A tryptophan lies among the lysines and acidic side chains on one helical face of phosphoribosyl-ATP pyrophosphatase from Sinorhizobium medicae. That face is our target, and the binder is a nanobody. Every structure and outcome here is computed rather than measured, so any of them may be mistaken.

The target sequence: MTEFTLSDLEKIVATRARAAPEESWTAKLVAAGQKKAAKKLGEEAVETVIAAIGDDRKNLVDESADLLYHLMVVLNIAAIPLQDVMSELARRTSQSGLQEKANRQNP

The starting nanobody: QVQLVESGGGLVQSGDSLRLSCTASGRTSRIYEMGWYRQAPGKRRELVADISSRGSTDYADSVKGRFTISRDNTKDTVYLQMNSLKPEDTAVYYCNAVVKRLFQYYWGKGTQVTVSS

Numbering runs sequentially along each chain, not by an antibody scheme. Replaced residues always belong to the nanobody, and the partners they touch belong to the target, whose tryptophan is Trp25. Each trial is built on and compared with the current lead, initially the starting design.

## A larger ring in CDR1

Tyr32 rests against the target's Trp25 and Lys40 and hydrogen-bonds to Glu44. What does Y32W do? Predicted affinity falls, and the lead stays. The variant cannot be placed reliably on the target, so we can only infer that the indole is too bulky here.

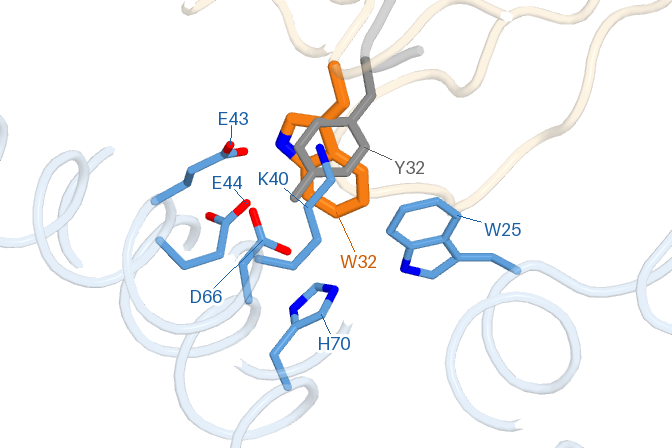
Y32W near Trp25, Lys40 and Glu44, with the old side chain gray, the new one orange and target residues blue. In every panel, a dashed line is a polar contact in that particular model; some don't hold up in repeat predictions, and the text doesn't count them.

## Serine and arginine in CDR3

Val98 touches Trp25, while Tyr105 lies along Glu22 through Trp25 and hydrogen-bonds to the backbone of Pro21 and Ser24. How do V98S and Y105R fare together? The pair is computed to be unfavorable and is dropped. No dependable binding mode emerges. Both remove nonpolar surface beside Trp25, but their effects cannot be separated.

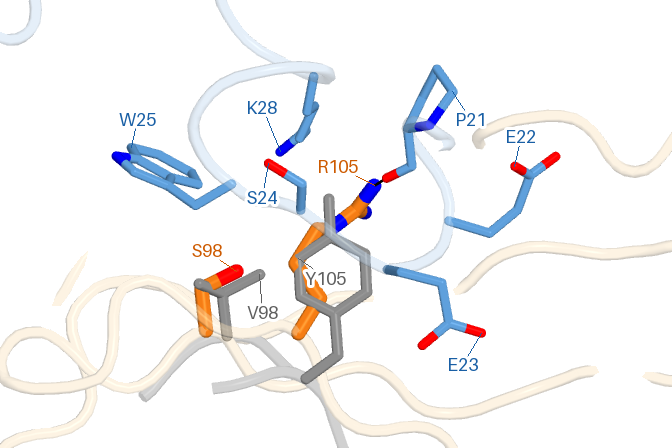
Y105R and V98S beside the target's Pro21 through Trp25 and Lys28.

## Shortening an arginine

In CDR2, Arg54 leans on Glu43 and forms a salt bridge with Glu47. Does R54S matter? Predicted affinity hardly moves, and the lead is unchanged. Serine gives up the bridge and hydrogen-bonds to Glu43. Perhaps that compensates, or perhaps the bridge is worth little when water competes for both charges.

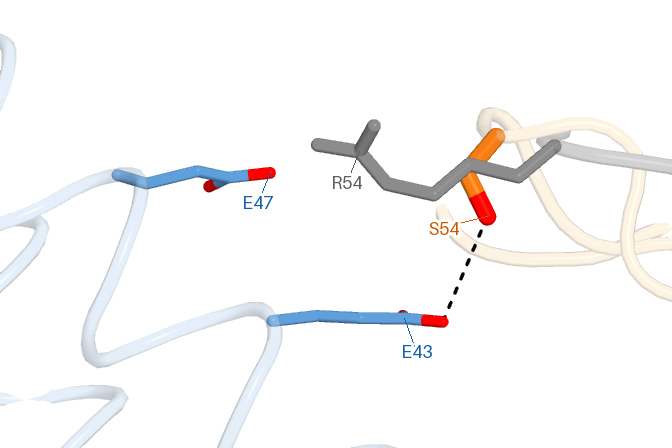
R54S with the target's Glu43 and Glu47.

## Two charges in CDR2

What if R54L replaces that same arginine while D58F replaces an aspartate that only grazes Lys36? Predicted affinity rises, and both enter the current lead. Leu54 stays against Glu43, and Phe58 settles onto Ala32 and Lys36, although the nanobody's Lys100 loses its salt bridge to Glu63. A lysine's hydrocarbon stem can support a ring, so this new packing is a plausible source of the gain, but the trial does not isolate it.

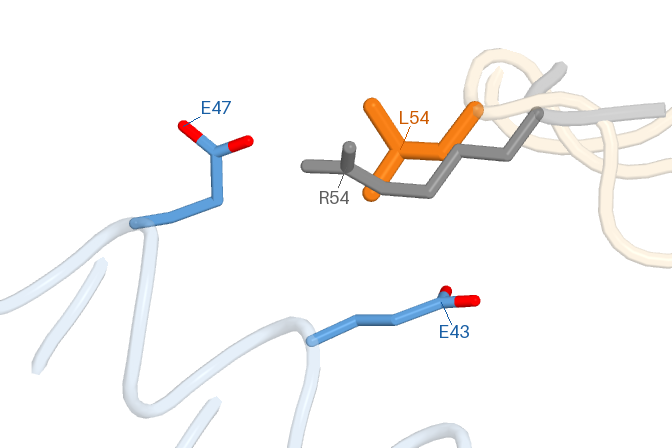
R54L with the target's Glu43 and Glu47.

## Changes across three loops

Glu33 in CDR1 touches Trp25 and pairs with Lys28, Lys36 and Lys40. Ser52 in CDR2 brushes Lys40 and Glu43. Arg101 in CDR3 pairs with Asp62, Glu63 and Asp66 and hydrogen-bonds to Asn59. What follows from E33Q, S52Y and R101H? Predicted affinity falls sharply, and none is kept. The complex becomes too uncertain to inspect. Lost charge pairing and added bulk at 52 are both candidate causes.

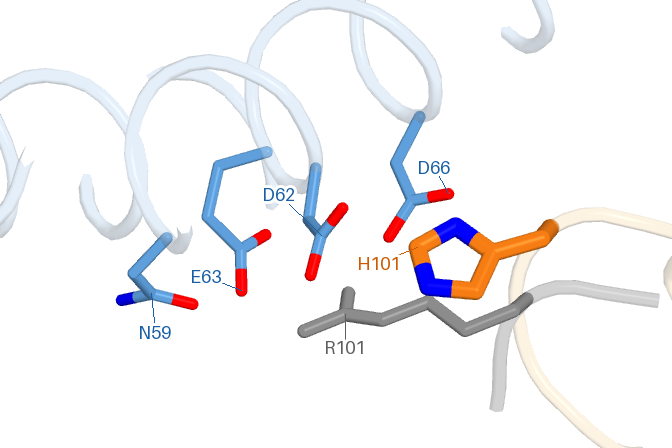
R101H near the target's Asn59, Asp62, Glu63 and Asp66.

## Two asparagines

Tyr32 now contacts His70 as well as Trp25, Lys40 and Glu44, and Tyr105 still follows Pro21 through Trp25. Can Y32N and Y105N take over those roles? This variant is expected to be a much weaker binder and is set aside. It has no trustworthy placement, possibly because small amides cannot cover the surface that the rings do.

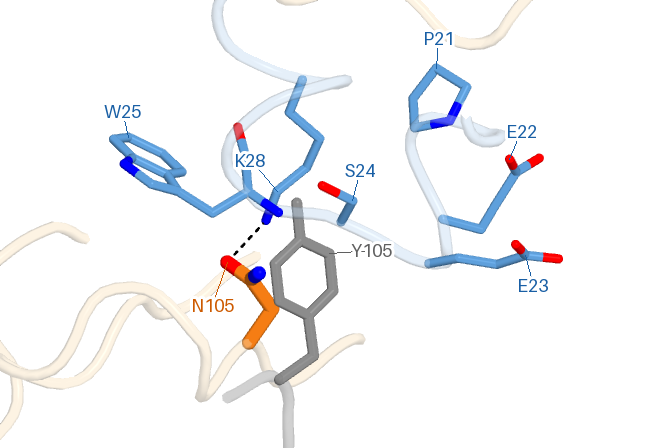
Y105N beside the target's Pro21 through Trp25 and Lys28.

## A single hydroxyl

Y105F removes only the hydroxyl from the tyrosine that hydrogen-bonds to the backbone of Pro21 and Ser24. Which way does it go? Predicted affinity rises, and Phe105 joins the current lead. The hydrogen bonds vanish, but the ring keeps Glu22 through Trp25 and adds Lys28. The hydroxyl may not repay the cost of shedding its water, or the ring may sit better without it.

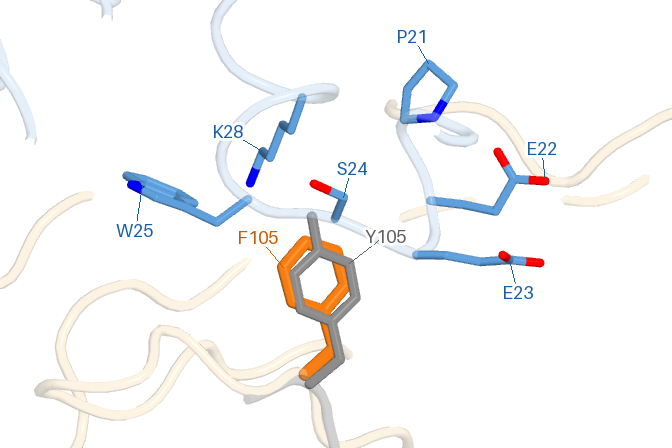
Y105F beside the target's Pro21 through Trp25 and Lys28.

## Isoleucine by the acidic patch

Arg101 reaches Asn59 and the acidic cluster of Asp62, Glu63 and Asp66. What about R101I alone? It is computed to be unfavorable, so arginine stays. Isoleucine makes only glancing contact with Asp62. The nanobody's Lys100 picks up salt bridges to Glu63 and Asp66, apparently without making up for the arginine. This patch seems to favor a long, positive side chain at 101.

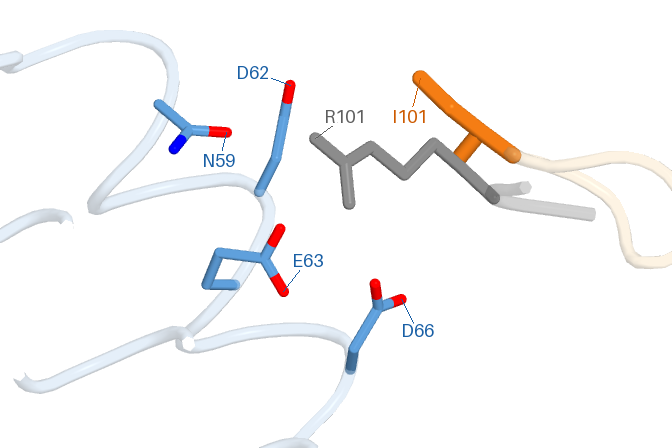
R101I near the target's Asn59, Asp62, Glu63 and Asp66.

## An amide and a leucine

Glu33 pairs with the target's lysines, and Phe105 covers Glu22 through Trp25 and Lys28. How does the design respond to E33Q with F105L? Predicted affinity drops steeply, and the lead stands. No reliable complex is found. Both variants containing E33Q fare badly, which casts suspicion on the lost charge, though leucine's lack of a flat ring could also matter.

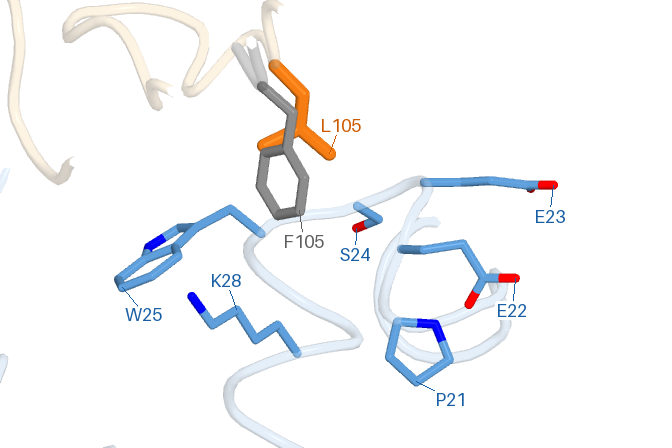
F105L beside the target's Pro21 through Trp25 and Lys28.

## Around the target's tryptophan

Arg30 has no lasting partner, Tyr32 contacts Trp25, Lys40 and Glu44, and Phe103 in CDR3 meets Trp25, Tyr69 and His70. What do R30S, Y32M and F103W do together? The result is expected to be a stronger binder, and all three pass into the current lead.

Ser30 likewise finds no steady partner. Met32 keeps Trp25 and Lys40 but releases Glu44, and the nanobody's Glu33 loses its bridge to Lys40. Trp103 meets the same aromatic neighbors as before. A broader ring may cover them better, or flexible methionine may ease the fit, but no one replacement can be credited.

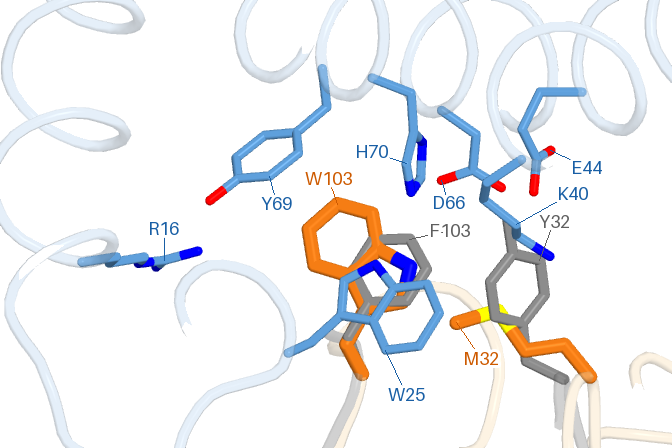
F103W and Y32M near the target's Trp25, Lys40, Glu44, Tyr69 and His70.

## A shorter acid

Glu33 now touches Trp25 and pairs with Lys28 and Lys36. Does its length matter in E33D? Predicted affinity is about the same, and glutamate is retained. Aspartate keeps Trp25 and Lys36 and trades Lys28 for Lys40, while the nanobody's Met32 loses touch with Lys40. Flexible lysines can probably accommodate either acid.

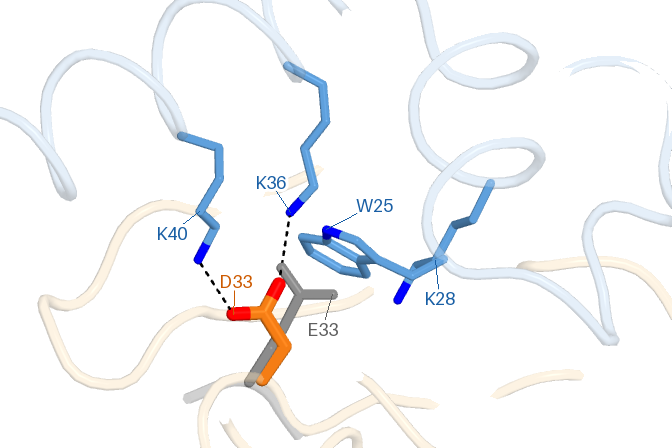
E33D among the target's Trp25, Lys28, Lys36 and Lys40.

## From hydroxyl to amide

In the current lead, Ser52 hydrogen-bonds to Glu43. What does S52N change? It is computed to be roughly neutral and is not adopted. Asparagine bonds to the same glutamate, suggesting that either small donor can do the job.

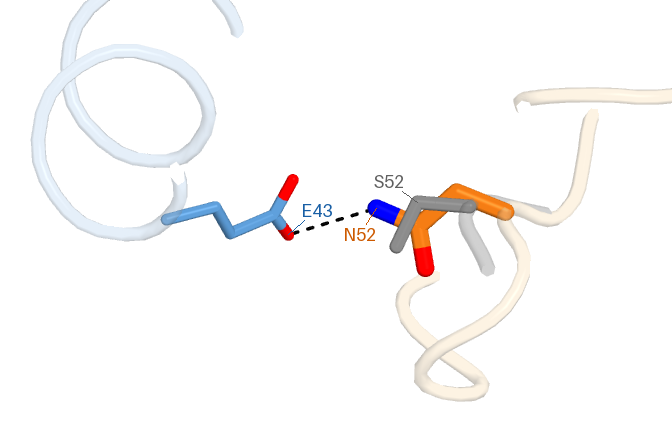
S52N with the target's Glu43.

## Asparagine among the aromatics

Trp103 lies against Trp25, Tyr69 and His70. What happens with W103N? Predicted affinity falls a long way, so tryptophan stays. Asparagine reaches only Trp25, even as the nanobody's Lys100 regains its bridge to Glu63. This single replacement suggests that covering Tyr69 and His70 is a major part of the interface.

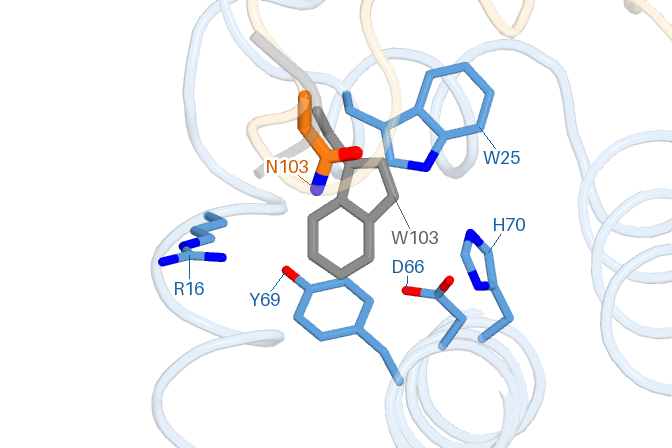
W103N near the target's Trp25, Tyr69 and His70.

## Rings at 32 and 98

Met32 touches Trp25 and Lys40, and Val98 touches Trp25. How does restoring tyrosine with M32Y, alongside V98F, turn out? The variant is expected to be a weaker binder, and neither is kept.

Tyr32 recovers its hydrogen bond to Glu44, and Phe98 remains on Trp25. The nanobody also gains salt bridges, from Glu33 to Lys40 and from Lys100 to Glu44 and Glu63, but Trp103 loses His70. The added bulk may displace that indole, at a cost the new polar contacts do not repay.

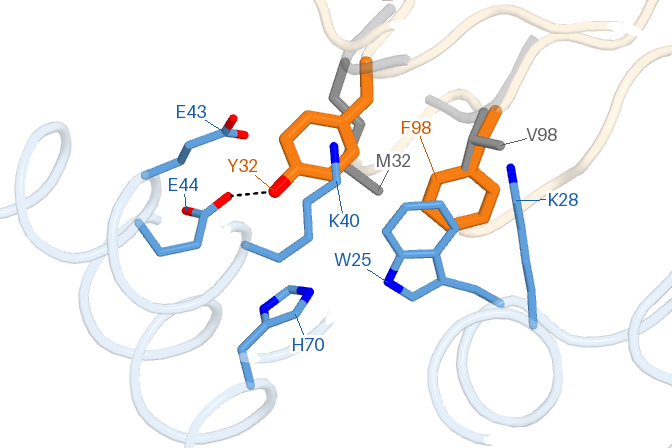
M32Y and V98F near the target's Trp25, Lys40, Glu44 and His70.

## Lysine and tryptophan

Ser52 bonds to Glu43, and Val98 sits against Trp25. Where do S52K and V98W take us? They are computed to be strongly unfavorable, leaving the lead as it is. With no credible complex to examine, we can only suspect crowding at 98 or repulsion between the new lysine and the target's own.

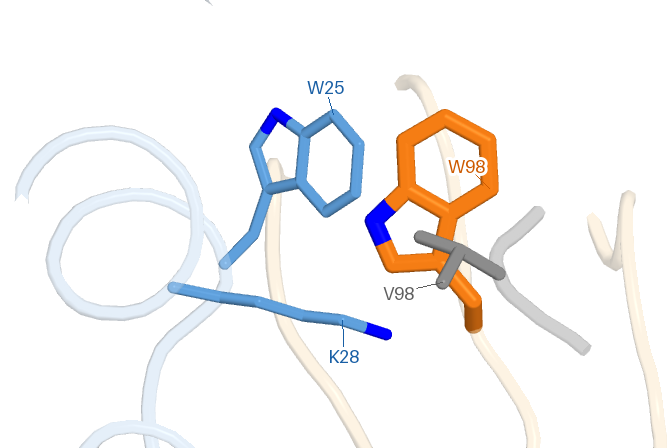
V98W beside the target's Trp25 and Lys28.

## Glycine and tryptophan

E33G removes the side chain that pairs with Lys28 and Lys36, while F105W enlarges the ring along Glu22 through Trp25. What is the net effect? Predicted affinity plunges, and both are discarded. The binding mode is uncertain. Either the missing acid or an oversized ring could be responsible.

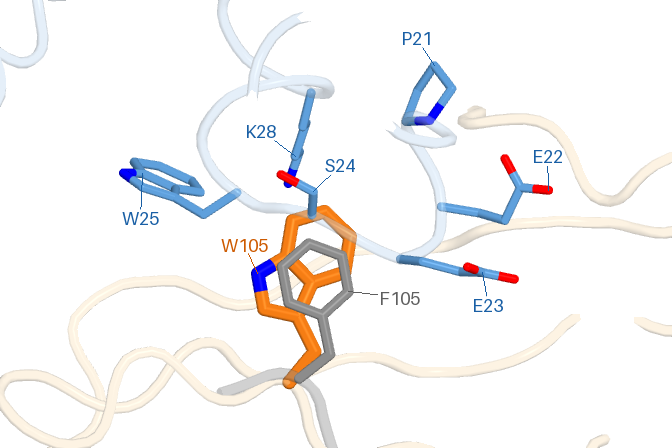
F105W, with the variant laid onto the earlier design's pose, beside the target's Pro21 through Trp25 and Lys28.

## Serine at 58

Phe58 rests on Ala32 and Lys36. What does F58S do alone? Predicted affinity falls, and phenylalanine stays. Serine loses Ala32 and scarcely reaches Lys36. That supports the idea that the ring contributes to the earlier gain from R54L with D58F.

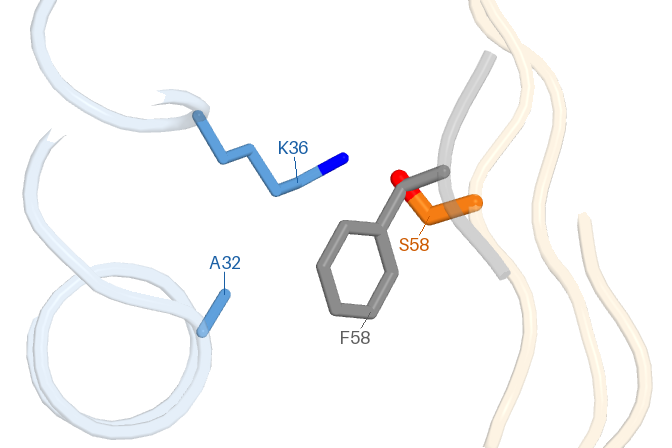
F58S with the target's Ala32 and Lys36.

## Two polar groups

Leu54 touches Glu43, and Trp103 meets Trp25, Tyr69 and His70. How do L54N and W103Y compare with them? The variant is expected to bind about as well, and the lead does not change. Asn54 adds a hydrogen bond to Glu43, while Tyr103 keeps the aromatic partners and hydrogen-bonds to Asp66. Unless opposing effects cancel, 54 seems permissive and 103 accepts another ring.

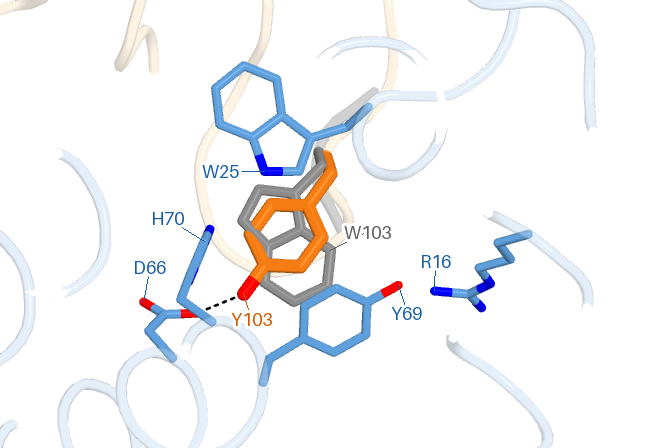
W103Y near the target's Trp25, Asp66, Tyr69 and His70.

## Leucine, asparagine and tryptophan

Met32 contacts Trp25 and Lys40, Leu54 contacts Glu43, and Phe105 spans Glu22 through Trp25 and Lys28. What comes of M32L, L54N and F105W? The set is computed to be highly unfavorable and is not carried forward. No convincing placement is found. Since Asn54 is tolerated alongside Tyr103, suspicion falls on branched leucine at 32 or on Trp105, whose other appearance also goes badly.

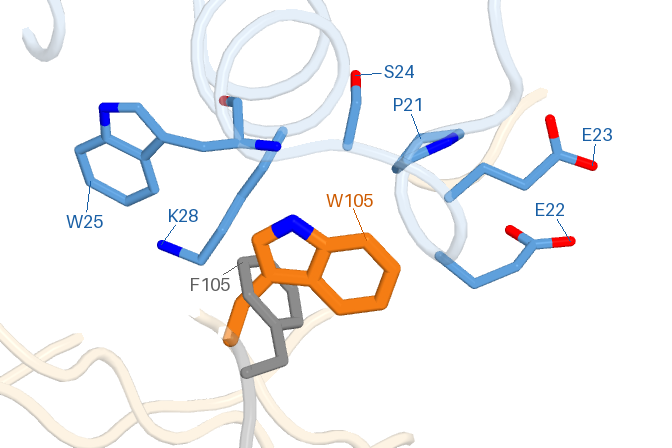
F105W beside the target's Pro21 through Trp25 and Lys28.

## What the target asks for

The best design overall carries R30S, Y32M, R54L, D58F, F103W and Y105F. Its modelled interface is confident, and it is predicted to bind far more strongly than the starting nanobody.

Its sequence: QVQLVESGGGLVQSGDSLRLSCTASGRTSSIMEMGWYRQAPGKRRELVADISSLGSTFYADSVKGRFTISRDNTKDTVYLQMNSLKPEDTAVYYCNAVVKRLWQFYWGKGTQVTVSS

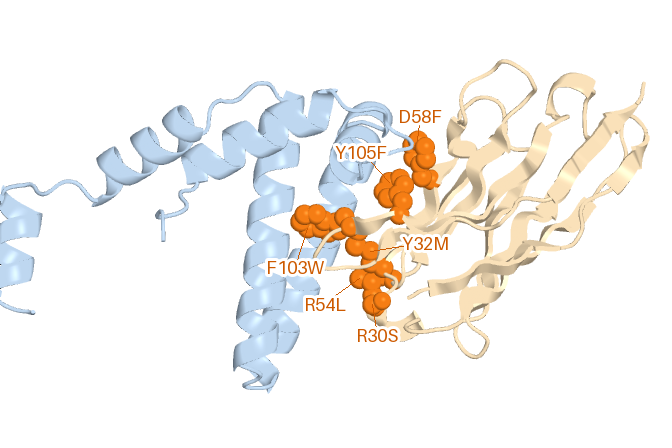
The whole final complex, with the target pale blue, the nanobody pale orange and the side chains that differ from the start as orange spheres.

The predictions favor a nonpolar collar around the target's Trp25, formed by the nanobody's Met32, Val98, Trp103 and Phe105. Position 103 needs an aromatic ring that also reaches Tyr69 and His70, and 105 does best with phenylalanine. Another phenylalanine at 58 covers the target's Ala32 and Lys36.

Around this core, they favor an acid at 33 facing the target's lysines and arginine at 101 facing Asp62. Position 52 accepts a small hydrogen-bond donor, and 54 tolerates varied chemistry. The framework contacts, from Tyr37 and Arg44 to the target's Glu22 and from Leu47 to its Lys28, remain untested, as does the nanobody's Asp50, which pairs with Lys28 and Lys36.

The predictions argue against tryptophan at 32, small polar residues at 58 or 103, and isoleucine at 101. Neutralizing 33, enlarging 98 and putting tryptophan at 105 also look risky, though these appear only in combinations. On this face, extra hydrogen bonds and salt bridges are not expected to make up for lost aromatic packing.